Design review of a nanobody against BetI

The target is the HTH-type transcriptional regulator BetI from Nocardia.

Target sequence: MGNREDLLAGARKAILERGLAKVTARDIASAAGVSLAAIGYHFGSKDRLIAEAVLEAMGTEIGDDFEAVIRAAAAGRTPAESLAPTVDGLLGILERNRDQLVLGMENGMAATRSPETQVIMADATDRACVELAATLRESFPDMAEEDASAVAKFYFTMFQGIAVLWLLAPATNLITGAEFARVFRALG

Starting nanobody, numbered sequentially along its chain: EVQLVESGGGLVQPGGSLTLSCAASGFTLSSYRVAWYRQAPGKKRELVAGISTGGSTNYADSVKGRFTISRDNAKNSVYLQMNSLRAEDTAVYYCAAILYARGSFLIIPYWGQGTLVTVSS

Predicted complex (target, then binder):
């Protein structure tokens, strides 16, 4: 019926079930309940459909959510005071970004076998950290550039670990902002 | 078919200029971050310049002030203007269209086949 939308939904489903590397045009058409020919008609190729499905699944980019968390946590607080609410805010964006995180984890595993992909992964990671550092400096104008860079890398790295643990063990008691603050007090 | 095709490579003397182009067919390049990478013999592929969907740009330190990346969404193309070329710029230059989700490992690159740039006296 809405064959374009059905193909996008089918591609998303097939990608999540099979992975980006293994998904076939037949998998997508089957998941969408439409003919193989519909892929060519609406998108021209499997690769274009996959790209569009990934873009649609992203919805709001996880980076936008990340930045919104940083800004909300910073309001009316010092950088130190913002730590606990930042952690809690990052926990709060996991569920609505689940599909991005799942695809990212699978794509990350594939990248371990591809030096060309690793070059792009490094560039993307560096740029994400530069963007987060800029957001921190907007929120905390007195923060030194070196400190903002370090805090951005810390938040980015911490979030990747939290996300992996959440995907693999969703029933676990994830670290909270309060527990994070406790860690610094205990180690200090 | 989904394709990225680079063109504009060639032989040029030091101090000269070239314009590389990256044209997409079978998909809309405006939805992608586009970046130029280069690979000299025996070396790893390295970032040269990138341009986001929103038009913001970034450059490797070695090319800042000499190279300019731009996009023309109406022509479904991205360009790399290379000025003040040096022998060290000799490499195969690759265009990549990248689906990129900040804050995750979700990165799906589509590579072109490359265009050779040779800078020699």
């Amino acid at each position: 019926m809405g064959n374009r939308e059905d193909l996008l939904a089918g591609a998303r489903k097939a990608i999540l079930e099979r992975g980006l590397a293994k998904v076939t045009a037949r998998d997508i058409a089957s998941a969408a309940g439409v003919s193989l020919a519909a892929i060519g008609y609406h998108f021209g190729s499997k690769d274009r459909l996959i790209a569009e499905a990934v873009l649609e699944a992203m919805g709001t980019e996880i980076g936008d959510d990340f930045e919104a968390v940083i800004r909300a946590a910073a309001a009316g607080r010092t950088p130190a005071e913002s730590l606990a609410p930042t952690v809690d805010g990052l926990l709060g964006i996991l569920e609505r970004n689940r599909d991005q995180l799942v695809l990212g984890m699978e794509n990350g595993m594939a990248a371990t076998r591809s030096p060309e992909t690793q070059v792009i992964m490094a560039d993307a990671t560096d740029r994400a950290c530069v963007e987060l550092a800029a957001t921190l400096r907007e929120s905390f104008p007195d923060m030194a550039e070196e400190d903002a860079s370090a805090v951005a890398k810390f938040y980015f790295t911490m979030f990747q670990g939290i996300a992996v643990l959440w995907l693999l063990a969703p029933a676990t008691n994830l670290i909270t902002g309060a527990e994070f603050a406790r860690v610094f007090r205990a180690l200090g | 078919e989904v394709q990225l095709v680079e063109s504009g490579g060639g032989l040029v003397q030091p101090g000269g200029s070239l314009t590389l182009s990256c044209a997409a067919s079978g998909f809309t390049l405006s939805s992608y971050r586009v970046a130029w990478y280069r690979q000299a013999p025996g070396k790893k592929r390295e970032l040269v310049a990138g341009i986001s969907t929103g038009g913001s740009t970034n450059y490797a330190d070695s090319v800042k002030g000499r190279f300019t990346i731009s996009r023309d969404n109406a022509k479904n193309s991205v360009y790399l203007q290379m000025n003040s070329l040096r022998a060290e710029d000799t490499a195969v230059y690759y265009c990549a269209a990248i689906l990129y989700a900040r804050g995750s490992f979700l990165i799906i690159p589509y590579w072109g086949q490359g265009t050779l740039v040779t800078v020699s006296s």

All structures and binding outcomes here are computed predictions, not assay results.

The first variant modifies the binder through G26I and R33L, and its predicted affinity falls. In CDR1, Ile26 rests against target Arg48 and adds a backbone hydrogen bond where glycine hardly made contact. Leu33, however, gives up arginine's salt bridge to target Asp123 and most of its contact with target Arg127, which may outweigh the gain. The starting design remains the current lead.

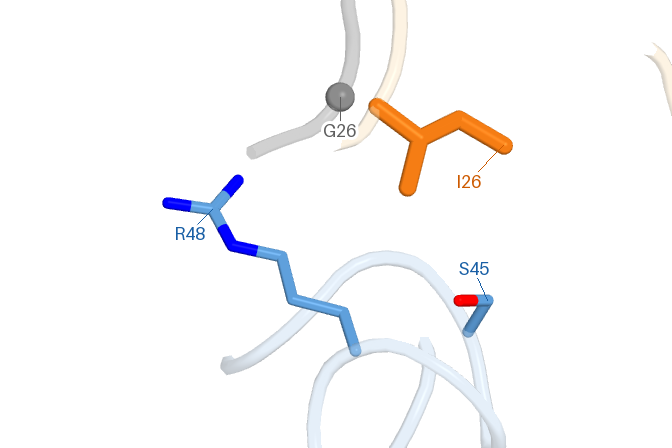
G26I beside target Ser45 and Arg48, with the old side chain gray, the new one orange and target residues blue. In every panel, a dashed line is a polar contact in that particular model; only those that persist from model to model count as bonds in the text.

With F27Q and Y110N, predicted binding moves downward. Gln27 in CDR1 lies against target Arg48 as phenylalanine did, while Asn110 in CDR3 loses tyrosine's faint contact with target Asp47 and Ala51. Losing aromatic surface may matter, but the contacts explain little.

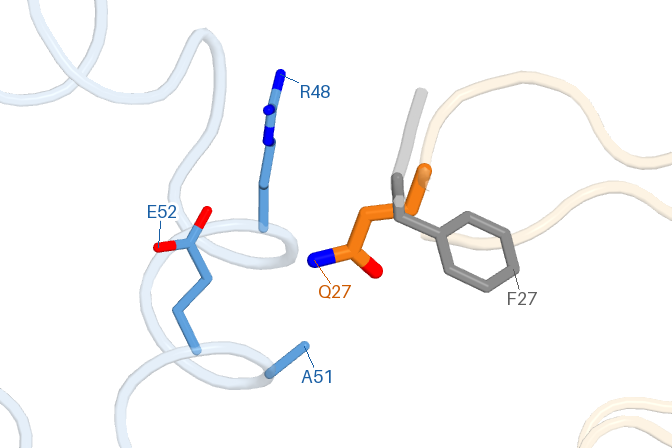
F27Q beside target Arg48, Ala51 and Glu52.

The consequence of A101L, R102Y and L106Y is greatly weakened predicted binding. In the current lead's CDR3, Arg102 forms salt bridges with target Glu61, Asp64, Glu67 and Glu131, while Ala101 and Leu106 meet target Met58. The variant cannot be placed reliably, so its contacts are unknown. Removing the positive charge from that acidic patch is a plausible cause.

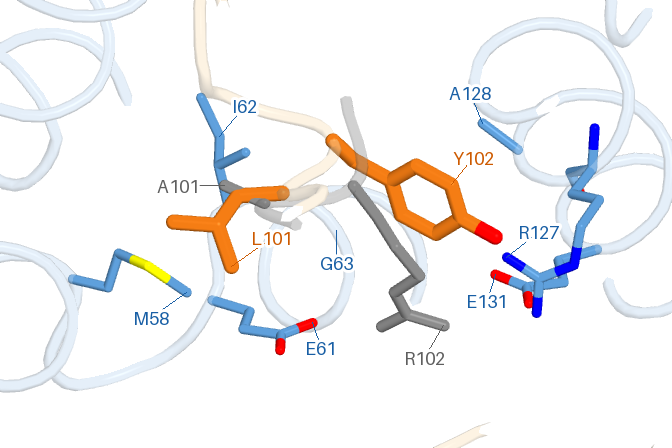
R102Y and A101L laid onto the earlier design's pose, near target Met58, Glu61, Gly63 and Glu131.

When S52R, R102L and F105L modify the binder, its modelled affinity falls steeply. Leu102 trades arginine's salt bridges for packing against target Thr125, Ala128 and Phe156. Leu105 keeps target Gln160 but loses the ring's contacts with target Gly104 and Met121. Arg52 in CDR2 gains a salt bridge to target Glu131, though it sits near the like charge of target Arg127 and apparently cannot compensate.

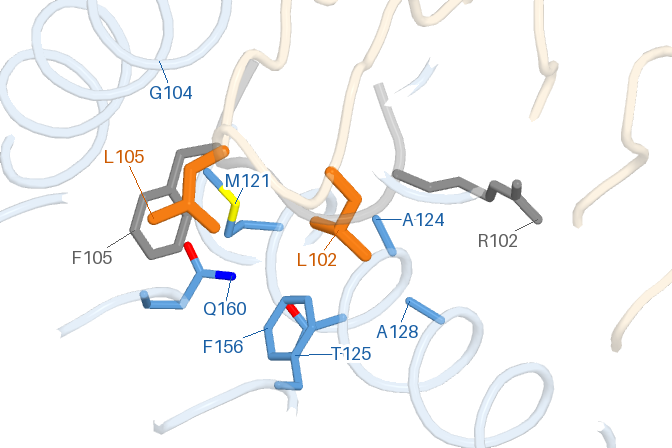
R102L and F105L among target Gly104, Met121, Ala128, Phe156 and Gln160.

For I98W, S104T and I108L, the direction of predicted binding is upward, and this variant becomes the current lead. Where Ile108 touched target Leu20 and Val54, Leu108 lies along target Arg48, Ala51, Glu52 and Leu55. Both it and binder Pro109 gain backbone hydrogen bonds to that arginine. Thr104 firms up serine's loose contact with target Ile62 and Gln100, and Trp98 keeps the contact with target Ile120. CDR3 seems better seated, though no change can be credited alone.

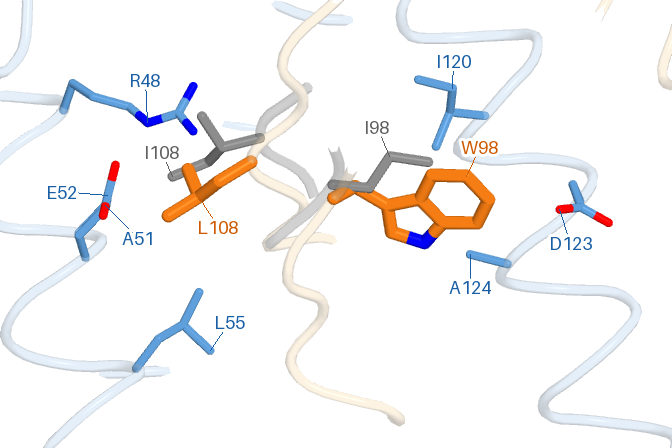
I108L and I98W with target Arg48, Ala51, Glu52, Leu55 and Ile120.

W98V, T104S and L108I result in much weaker computed binding. The pose shifts: Ile108 returns to target Val54, the backbone hydrogen bonds to target Arg48 disappear, and Ser104 only grazes the surface that threonine covered. Val98 still reaches target Ile120. Isoleucine branches closer to the backbone than leucine and may fit this helical surface less well.

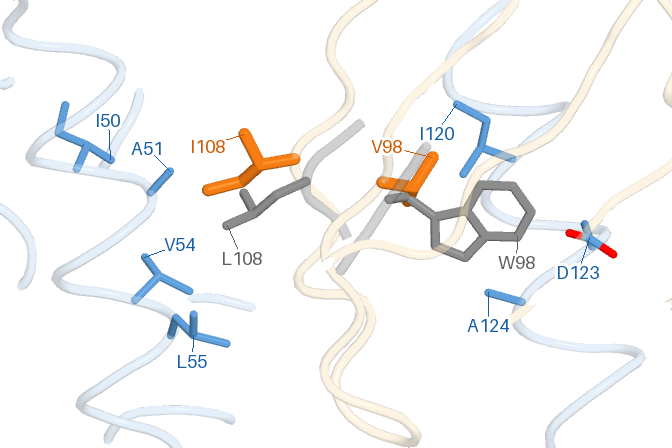
L108I and W98V with target Ala51, Val54, Leu55 and Ile120.

The binder is next modified through L99N, Y100L and R102A, and its expected affinity drops sharply. In the current lead, Leu99 covers target Leu55, Tyr100 covers target Ala124, and Arg102 pairs with target Asp64, Glu67 and Glu131. No dependable pose emerges for the variant, but losing hydrophobic surface and charge pairing together could account for the drop.

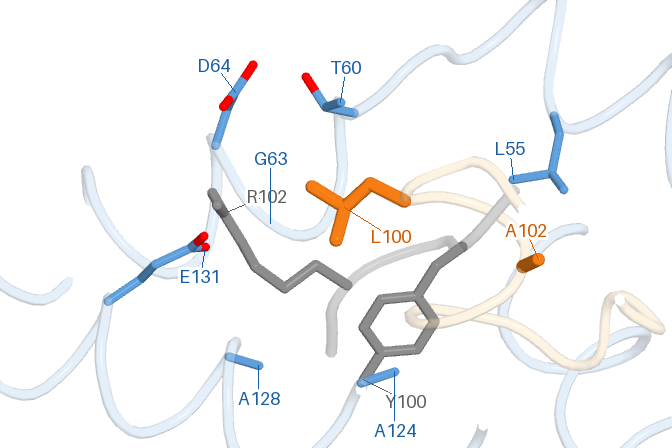
R102A and Y100L laid onto the earlier design's pose, near target Gly63, Asp64, Ala124 and Glu131.

With I107V and P109A, predicted binding moves upward, and both changes are carried forward. Val107 keeps isoleucine's packing against target Ile120 and Met121 but loses a backbone hydrogen bond to target Asn107. Ala109 keeps the backbone bond to target Arg48 while leaving target Ile120. Smaller side chains may let the binder settle, since its Arg45 now pairs with target Glu116, Trp98 reaches target Ala124 and Thr104 reaches target Leu101.

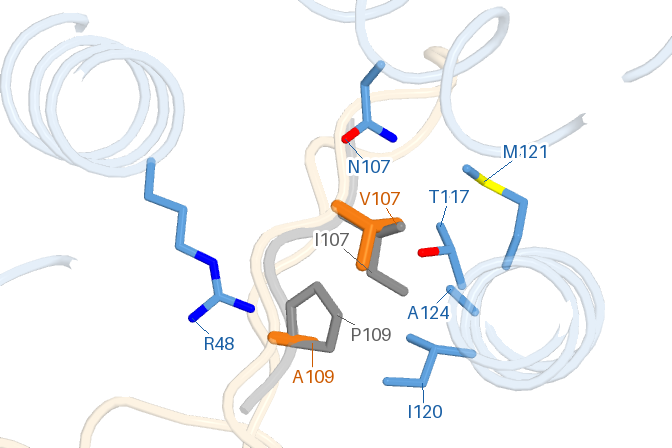
I107V and P109A with target Arg48, Asn107, Ile120 and Met121.

The consequence of Y100I and A101L is a large loss of predicted binding. Ile100 meets target Ala124 as tyrosine did, and Leu101 presses against target Met58 and Gln100, whereas alanine made only light contacts. The pose shifts, breaking hydrogen bonds from binder Glu1 to target Tyr41 and from binder Tyr32 to target Glu52. The extra bulk at 101 may displace the loop.

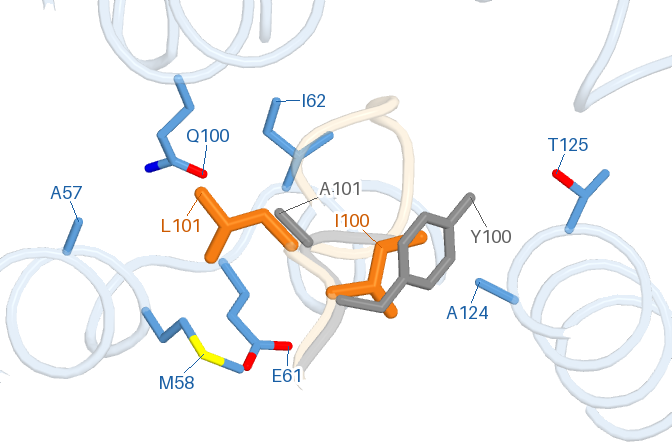
Y100I and A101L with target Met58, Gln100 and Ala124.

R33Y and N58F modify the binder, and its predicted affinity holds about steady. Tyr33 removes a like charge beside target Arg127 but also most of the packing there. Phe58 retains asparagine's contact with that arginine and adds target Asp123. Gains and losses may cancel, and the current lead stays.

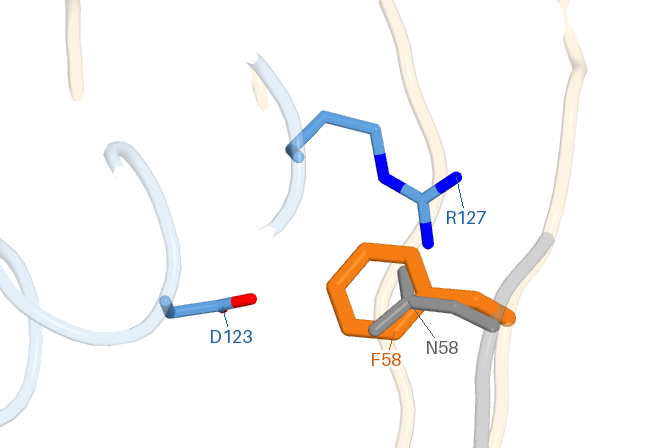
N58F beside target Asp123 and Arg127.

For N58D and Y110F, computed binding goes down. Asp58 turns a packing contact with target Arg127 into a salt bridge. Phe110, lacking tyrosine's hydroxyl, loses both the hydrogen bond to target Glu52 and the packing against target Arg48. The hydroxyl may be what holds the ring on this charged surface.

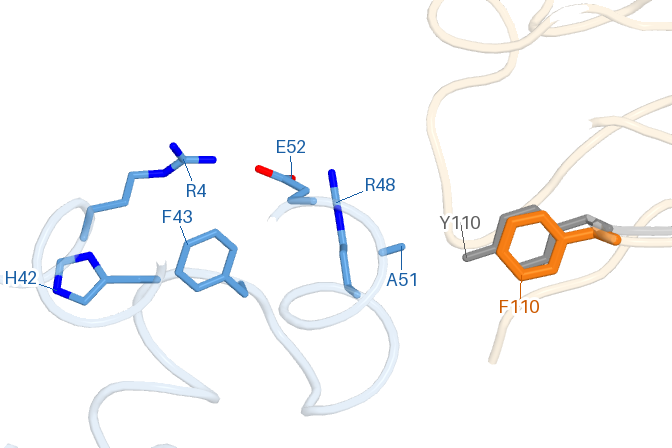
Y110F near target Arg4, Arg48 and Glu52.

S31T and G54R bring strengthened predicted binding, and this variant becomes the current lead. Neither position, in CDR1 and CDR2 respectively, touches the target consistently before or after. Elsewhere, binder Ala109 gains contact with target Ile120 and binder Thr104 loses target Leu101. These small differences do not explain the improvement.

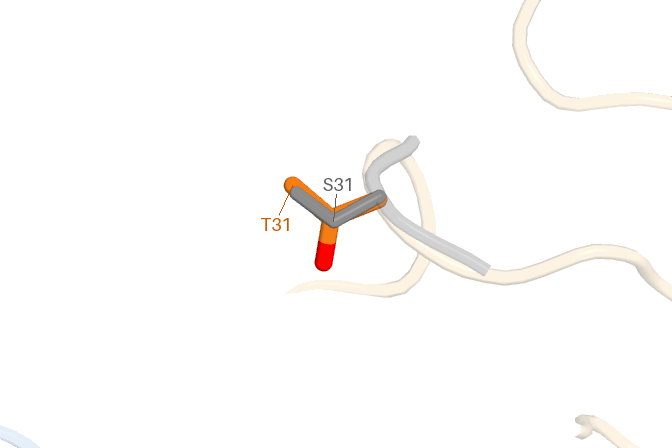
S31T, with no target residue close enough to be drawn.

Modified through Y100R and T104S, the binder falls far in modelled affinity. Arg100 keeps the contact with target Ala124 and adds a salt bridge to target Glu131, but Ser104 loosens threonine's hold on target Ile62. Binder Arg102 also loses contact with target Ala128. The neighbouring arginines may compete for the same glutamate, and the missing methyl at 104 may add to the cost.

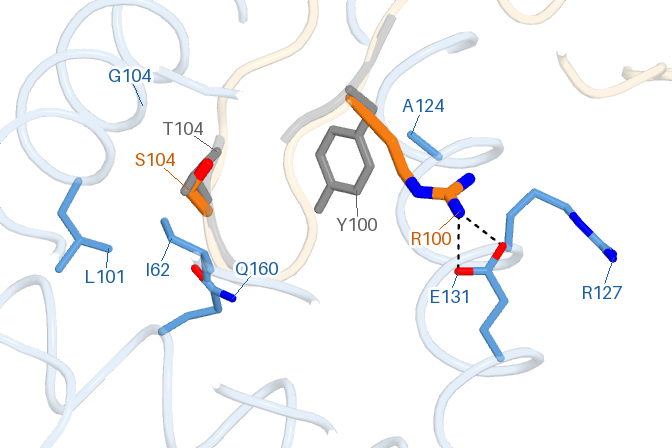
Y100R and T104S with target Ile62, Ala124, Arg127 and Glu131.

With T104S, L108I and A109P, all returns to starting residues, predicted binding moves steeply downward. Ser104 again only brushes target Ile62. Ile108 leaves target Arg48, Ala51 and Glu52 for a glancing contact with target Val54, and Pro109 lacks alanine's backbone bond to target Arg48. Proline made that bond earlier alongside Leu108, so its loss more likely reflects the other changes.

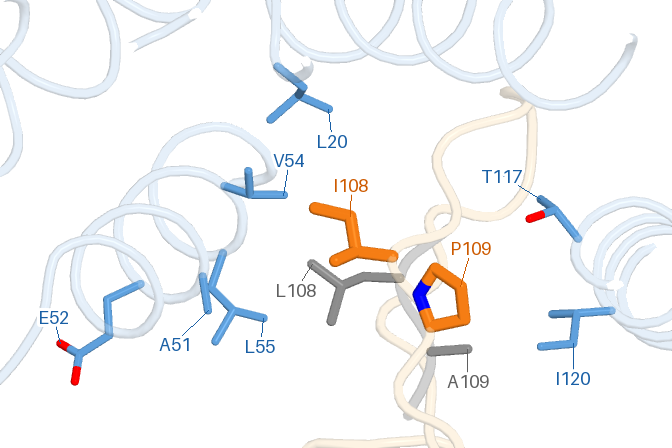
L108I and A109P with target Ala51, Glu52, Val54 and Ile120.

The result of L99V, A101Y and R102N is much weaker expected binding. Val99 still meets target Leu55, and Tyr101 goes well beyond alanine's light touch, packing against target Leu55, Met58 and Gly59 and hydrogen bonding to the target backbone. Asn102 stays against target Gly63 but has none of arginine's salt bridges, a loss the added packing apparently cannot repay.

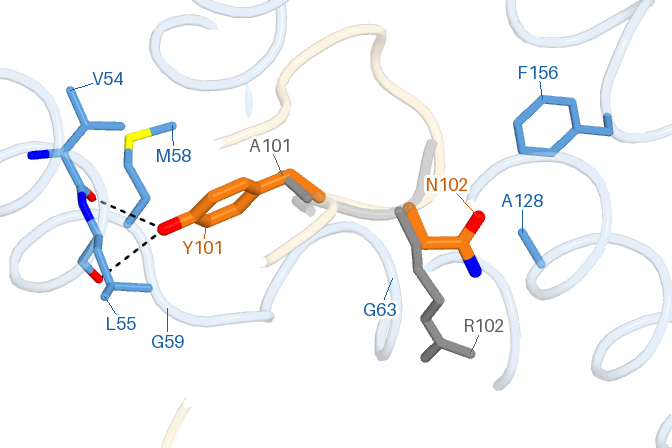
R102N and A101Y with target Val54, Leu55, Met58, Gly59 and Gly63.

When R33F and F105L modify the binder, its predicted affinity falls. Phe33 keeps the packing against target Arg127 without the like charge. Leu105 retains contact with target Gly104 and the backbone bond to target Asn107, but no longer covers target Gln160. The larger ring may fill this site better, although the two changes cannot be separated.

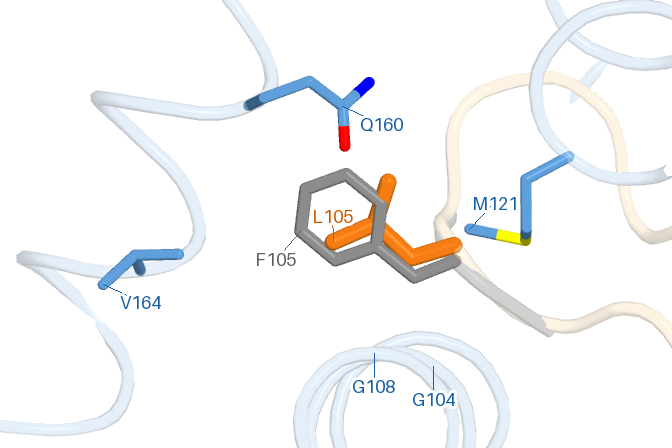
F105L among target Gly104, Gly108, Met121, Gln160 and Val164.

The best design overall carries S31T, G54R, I98W, S104T, I107V, I108L and P109A. It is predicted to bind far better than the start, with a confidently modelled interface.

Final sequence: EVQLVESGGGLVQPGGSLTLSCAASGFTLSTYRVAWYRQAPGKKRELVAGISTRGSTNYADSVKGRFTISRDNAKNSVYLQMNSLRAEDTAVYYCAAWLYARGTFLVLAYWGQGTLVTVSS

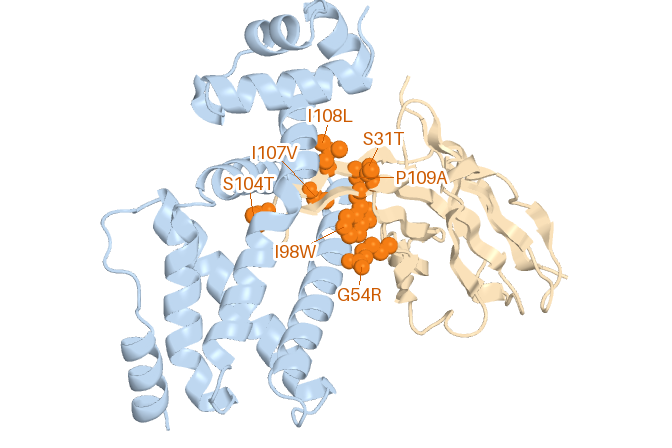
The final complex, with the target pale blue, the binder pale orange and side chains that differ from the start as orange spheres.

The predictions favor an interface carried mainly by CDR3, though every preference is inferred from combined changes. Binder position 102 calls for arginine, facing target Asp64, Glu67 and Glu131; every variant replacing it fares far worse. Leu108 suits the target helix around Arg48, with Ala109 offering a backbone hydrogen bond and Tyr110 bonding to target Arg4 and Glu52. Binder Thr104 fits against target Ile62, and Phe105 against target Gly104 and Gln160.

Around these, the predictions favor hydrophobic cover: binder Leu99 on target Leu55, Tyr100 on target Ala124, Leu106 on target Leu103, and Trp98, Val107 and framework Tyr37 and Trp111 around target Ile120. Binder positions 33 and 58 tolerate an aromatic pair without evident gain. The predictions disfavor enlarging binder Ala101, replacing Tyr100 or Tyr110, and using serine at 104, leucine at 105 or isoleucine at 108. A new salt bridge or extra packing is not expected to help when it comes at the cost of these CDR3 contacts.